# Single changes in a nanobody against a HutD family protein

The surface this nanobody covers on its target, a HutD family protein from Ignatzschineria, consists mainly of two loops and the strands beside them. It mixes aromatic, aliphatic, polar and charged side chains.

Target sequence: MELIRYSALEEKPWKNGLGTTREIVIWPLDADLSNFEWRVSAASIIFPGHFSHYPEVSRSLGVLSGKSAELKLGETTKTLSYKGEILRFDGGDHAEVLSANGPVLDYNVMSRDKAVSHELNYVSLSKKALYTRRGDFTLITVFNACDLIVAGNVVPMAEFDSVLFKERDAVEFSFENDQDTVDMLVTEIWNEA

Starting nanobody: QVQLVESGGGLVQAGGSLRLSCAASGFTFSDYNMAWFRRAPGKEREFVAAISRSGGSTFYTDSVKGRFTISRDHAKNTVSLQMNSLRPEDTAVYYCAAFLGVENLSDEDFYWGQGTRVTVSA

Predicted starting complex, target first:
């Protein structure tokens, strides 16, 4: 498994200067935006505007921090908000931010339809409860500091840190903190046959 | 035909002020976010300031915060950059730009003006 420190990720500013992107994972590791199989990133939404088109890419959006933004996905208007509905759409369809209520740090999962599928969910896990991962890959990003407990090891995690489980890694693990629950974003990835 | 025409550049002493203006035509001005970029000699074009399509939000690169003010006028289809307390390092060609995108933008996601030269002498 691989631990990914959010604070150590390169913060890549956009050309317009209005936000930054941290790439949490790109797969394969040497891929770019033209040839990835799947990619997870955190990016700031500050201004209205159009999302880039990614034909044959499935997208899911969650929120790591901030209040909310109003999105138009095709003909439907939806709210992207902290621990609200995960918004799912086809990357080839029209999508735009209509308005933003303060900066929103989005959590963006993209998967190329013919390579993999993905499922993004908010998960609130009781401390010490076991999580059983389901995908060929599983990426977990924690909202707050906690300890990951896996195969008898304790791994400290800070706010927005992630852990990537690959197909041969542990299937079950748990978390520990000072609270009643550990809140996280969980991305399950399945290779297409 | 989309056109962005900058004006107001020139030579100014350090500590002085200039006001850049950009006249926009050939598109629905109120649908676009607007920005100023600059290119210093021997450097890549860099972001300076942006204003949302409604005018309700502004954003500045750190080196110009507190000194530069971006504004837009929907009646005149113009965007302006008021530049105060100018420094020699502000010397550049300043470009007006229009954009619709929200993330992961590259140069082809913008309409670009031709630029106006600003020289700040020591």

All structures and effects on binding are a prediction model's presumably reasonable guesses, not measurements. Numbering is sequential along each chain and follows no antibody scheme. Each mutant changes one binder residue in the parent sequence, meaning the best design so far.

## V102E

Applied to this binder, V102E is predicted to be detrimental to binding. In CDR3, V102 rests against target G49, H50, F51 and V97, and its backbone hydrogen-bonds to that of H50. The glutamate mutant has no reliable pose. A negative charge probably suits this partly nonpolar site poorly.

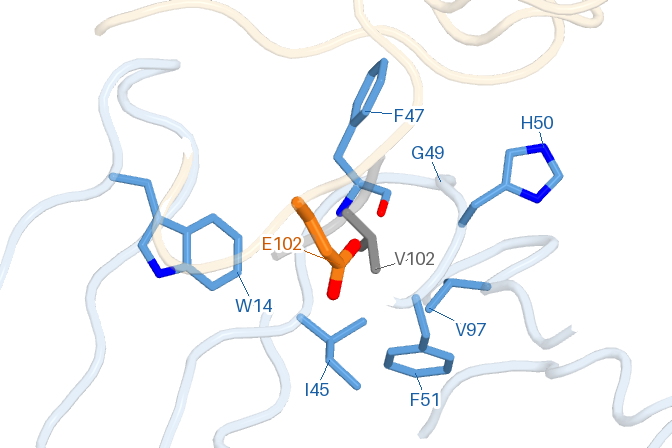
V102E, with the old side chain gray, the new one orange, and target residues including G49, H50, F51 and V97 blue. Here and below, any dashes link polar atoms that lie close in one sampled model; only those that persist from model to model count as bonds in the text.

## S52M

The binder is changed by S52M, and a large impairment of binding is predicted. This CDR2 serine lies against target F47. With methionine the complex cannot be placed confidently, perhaps because the longer side chain has no room.

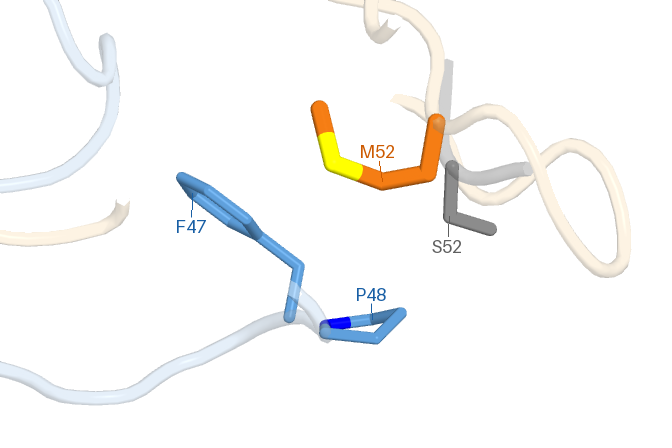
S52M beside target F47 and P48.

## F110A

For F110A, we'd expect weaker binding than the parent sequence's. F110 in CDR3 covers target N16. The mutant's pose is uncertain, but a methyl group presumably cannot replace the broad face of a ring.

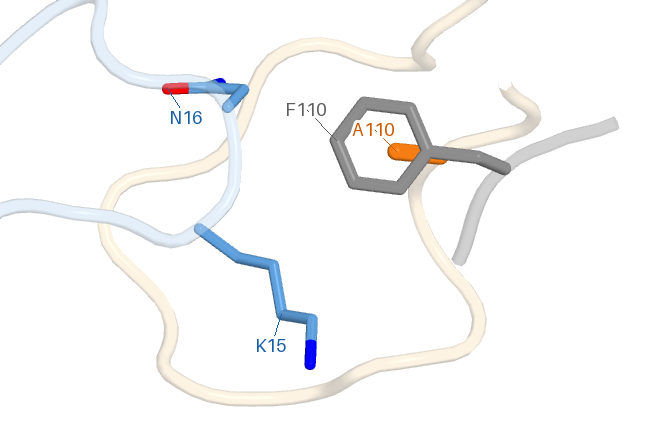
F110A beside target K15 and N16.

## N104P

For N104P, predicted binding is about steady. N104 in CDR3 only grazes the target, whereas proline meets target N16 and forms a backbone hydrogen bond with K15. Binder E103 gains a hydrogen bond to target T21 but loses its salt bridge to R59, and both it and binder V102 leave target F51. Gains and losses may cancel, and the change is not kept.

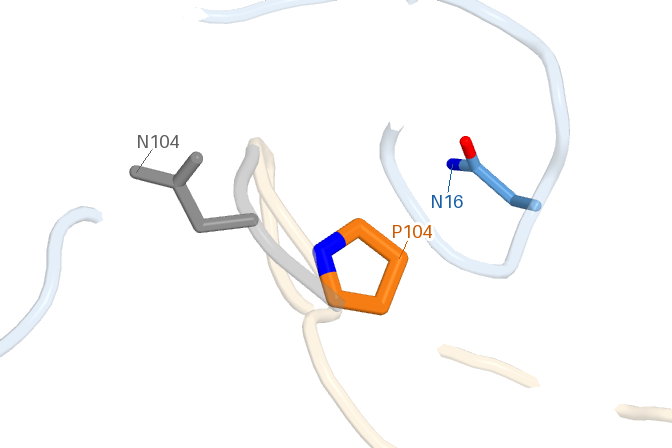
N104P near target N16, with the old binder laid onto the new pose.

## N33W

Carrying N33W, the binder is expected to attach less firmly. N33 in CDR1 touches target F47 and hydrogen-bonds to the backbone of P48. Tryptophan yields no dependable pose, and is probably too bulky to reproduce that arrangement.

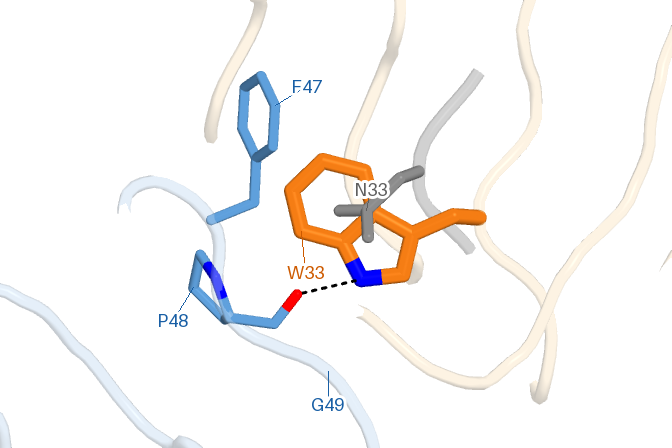
N33W beside target F47, P48 and G49.

## R53L

R53L appears to have little effect on modelled binding. R53 in CDR2 contacts target P48, forms a salt bridge with E96 and hydrogen-bonds to the L98 backbone. Leucine keeps only the P48 contact. Elsewhere some packing is lost, while binder L105 gains a backbone bond to target K15. The arginine's polar contacts seem dispensable, though the parent sequence stays.

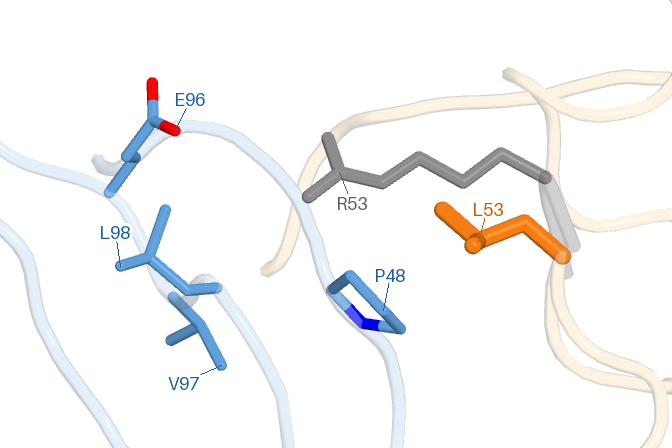
R53L beside target P48, E96, V97 and L98.

## S57D

Applied to this binder, S57D is predicted to be roughly neutral for binding and is not retained. S57 in CDR2 touches target F47, while aspartate makes no lasting contact, suggesting that the serine contributes little.

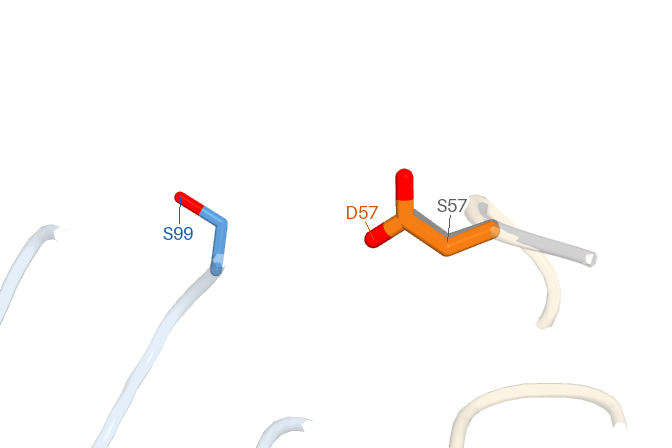
S57D near target S99, with the old binder laid onto the new pose.

## F110Q

The change F110Q brings a predicted impairment of binding. The ring against target N16 is removed, and no trustworthy pose emerges. Since glutamine and alanine both fall short, the site may want a large, flat side chain.

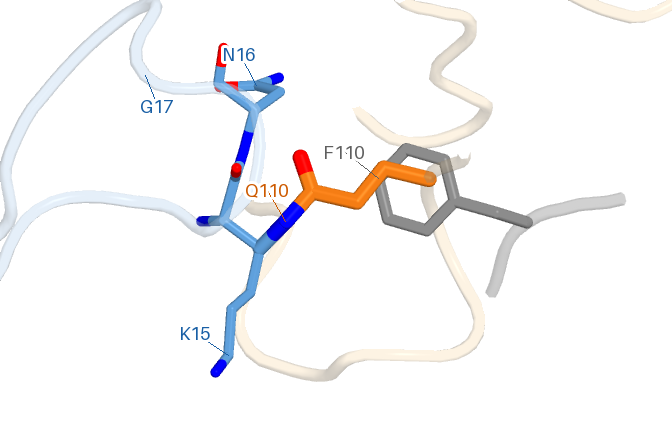
F110Q beside target K15, N16 and G17.

## E103V

For E103V, we'd expect weaker binding than the parent sequence's. E103 in CDR3 lies against target W14 and F51 and pairs with R59. Valine leaves the pose unresolved. N104P loses the same salt bridge at no net cost, so glutamate's reach or polarity may matter more than that pairing.

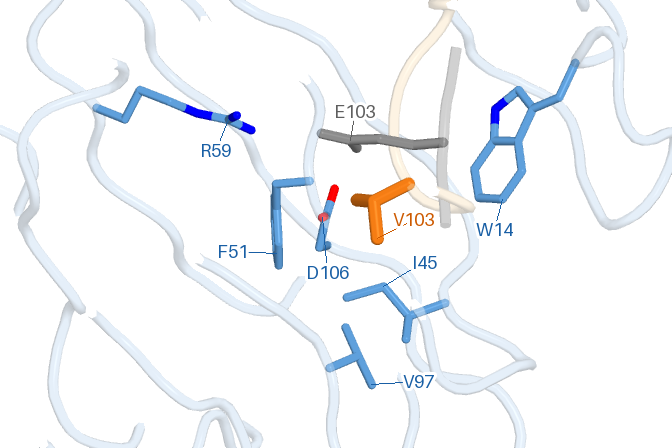
E103V among target residues including W14, F51 and R59.

## S52L

For S52L, predicted binding is much lower. Leucine replaces the serine against target F47 and, like methionine, gives no convincing complex. Two larger hydrophobic residues faring so badly suggest a size limit.

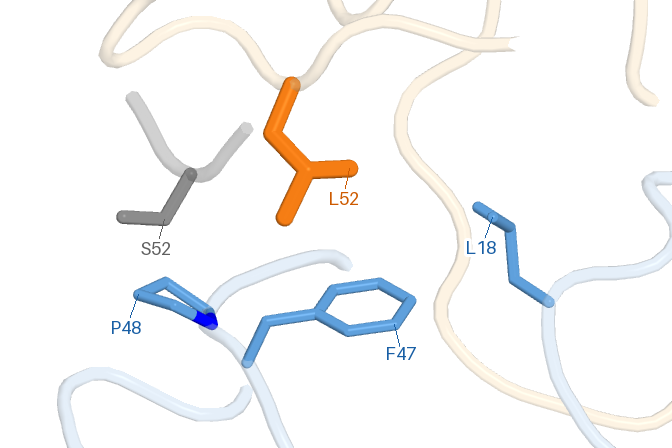
S52L beside target L18, F47 and P48.

## L105Y

Carrying L105Y, the binder is expected to attach more firmly. L105 in CDR3 touches target N16, whereas tyrosine lies against W14 and hydrogen-bonds to W14 and T21. A ring tipped with a hydroxyl plausibly suits this aromatic and polar patch.

The surroundings adjust too. Binder F59 reaches target I46, and binder V102 gains contact with target W14 and a backbone bond to N16. Binder R53 leaves target P48, and binder E103 leaves target F51 and R59. L105Y joins the parent sequence.

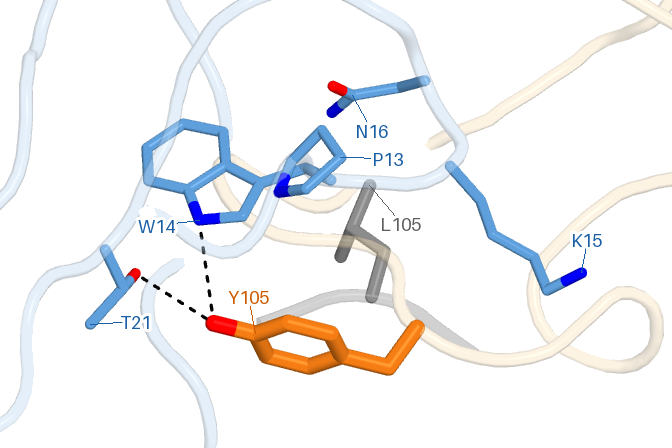
L105Y among target residues including W14, N16 and T21.

## N104V

N104V appears to improve modelled binding. In the current parent sequence, N104 has a backbone bond to target K15 and both touches and hydrogen-bonds to N16. Valine keeps all but the N16 hydrogen bond, and binder F37 loses contact with target K15. These contacts do not explain the gain, although valine's branching might favor the local backbone shape. N104V is carried forward with L105Y.

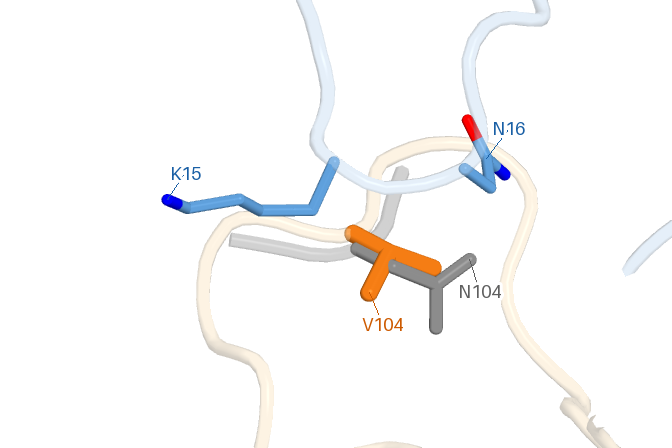
N104V beside target K15 and N16.

## V102S

Applied to this binder, V102S is predicted to be detrimental to binding. Serine keeps the backbone bonds to target N16 and H50 and adds a hydrogen bond to the G49 backbone, but loses valine's contacts with F51 and V97. Binder Y105 also loses its bond to target W14. The added bond apparently cannot repay the lost packing.

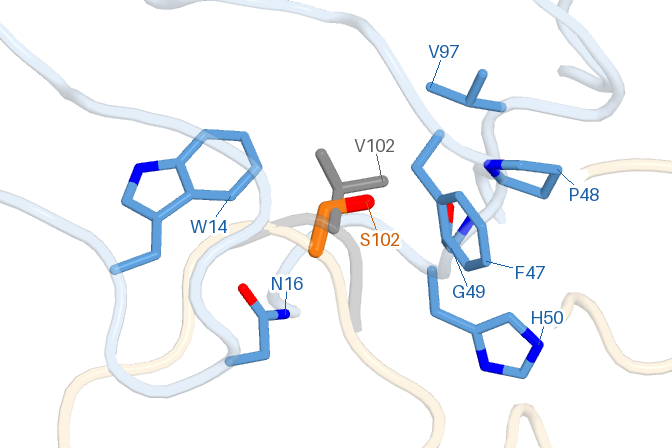
V102S among target residues including W14, G49, H50 and V97.

## V102R

The binder is changed by V102R, and enhanced binding is predicted. Arginine keeps valine's contacts, adds packing against target H50, hydrogen-bonds to the S44 backbone and forms a salt bridge with D106. Its hydrocarbon stem probably stands in for valine while its positive tip reaches the acid, which would also fit glutamate's poor result.

Among other shifts, binder F37 regains target K15, and binder Y105 loses its bond to target W14. V102R joins the parent sequence.

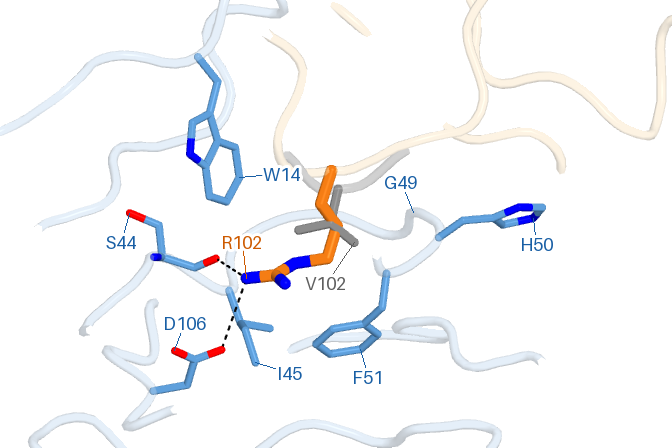
V102R among target residues including W14, S44, F51 and D106.

## V104H

For V104H, we'd expect far weaker binding than the parent sequence's. Histidine keeps valine's contacts with target K15 and N16. However, binder F99 and G101 lose theirs with N16, and binder R102 loses packing against target H50 and sits near the like-charged target R59. Despite some gains elsewhere, the larger ring may distort CDR3.

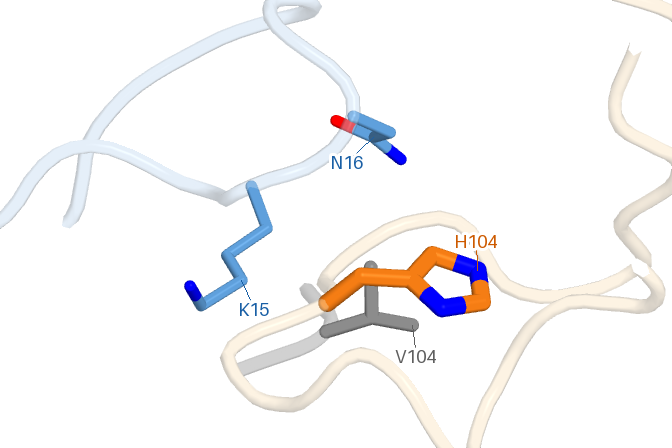
V104H beside target K15 and N16.

## T58V

For T58V, computed binding is about steady, and the parent sequence stays. Both side chains at this CDR2 position merely brush target F47, which may explain the tolerance. Binder R102 loses contact with target V97 at no evident cost.

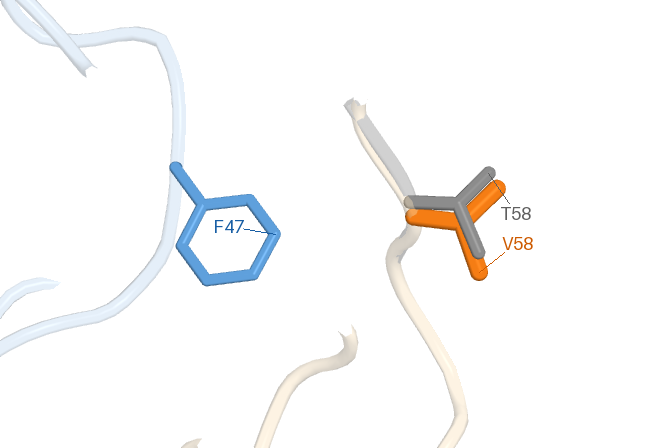
T58V near target F47.

## R102I

Carrying R102I, the binder is expected to attach less firmly. Isoleucine retains the backbone bonds and the packing against target G49 and F51. It gives up packing with W14, H50 and V97, along with the links to S44 and D106. Hydrophobic bulk alone seems no substitute for arginine's length and charge.

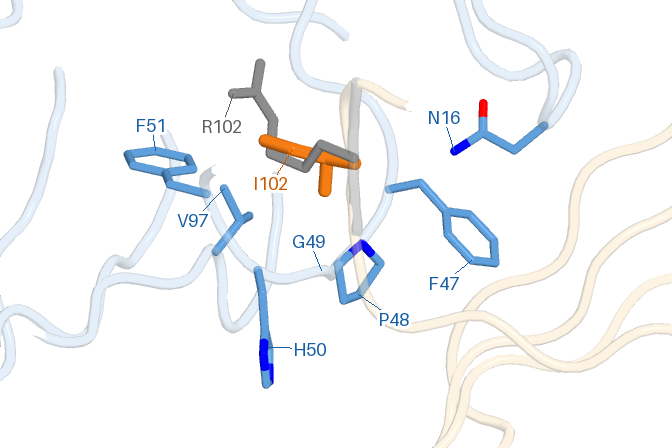
R102I among target residues including G49, H50, F51 and V97.

## V102R+N104V+L105Y

The best design in the series carries V102R+N104V+L105Y and is predicted to bind far better than the start, with a confidently modelled interface.

Final sequence: QVQLVESGGGLVQAGGSLRLSCAASGFTFSDYNMAWFRRAPGKEREFVAAISRSGGSTFYTDSVKGRFTISRDHAKNTVSLQMNSLRPEDTAVYYCAAFLGREVYSDEDFYWGQGTRVTVSA

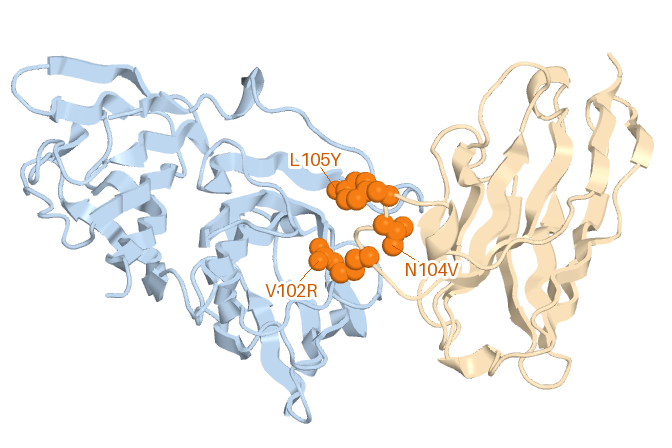
The whole final complex, with the target pale blue, the binder pale orange and the side chains of V102R+N104V+L105Y as orange spheres.

## What this target wants

The predictions favor a CDR3 whose backbone hydrogen-bonds to both target loops, at K15, N16 and H50. On the binder, they favor a long, positive side chain at 102 reaching target D106, glutamate at 103, compact valine at 104, tyrosine at 105 against target W14 and T21, and phenylalanine at 110 over target N16. Around target F47 and P48, they prefer the binder's small, polar N33 and S52, while binder positions 53, 57 and 58 tolerate the changes tried.

They argue against bulk at binder position 33 and especially 52, histidine at 104, an acidic or short side chain at 102, valine at 103, and removing the ring at 110.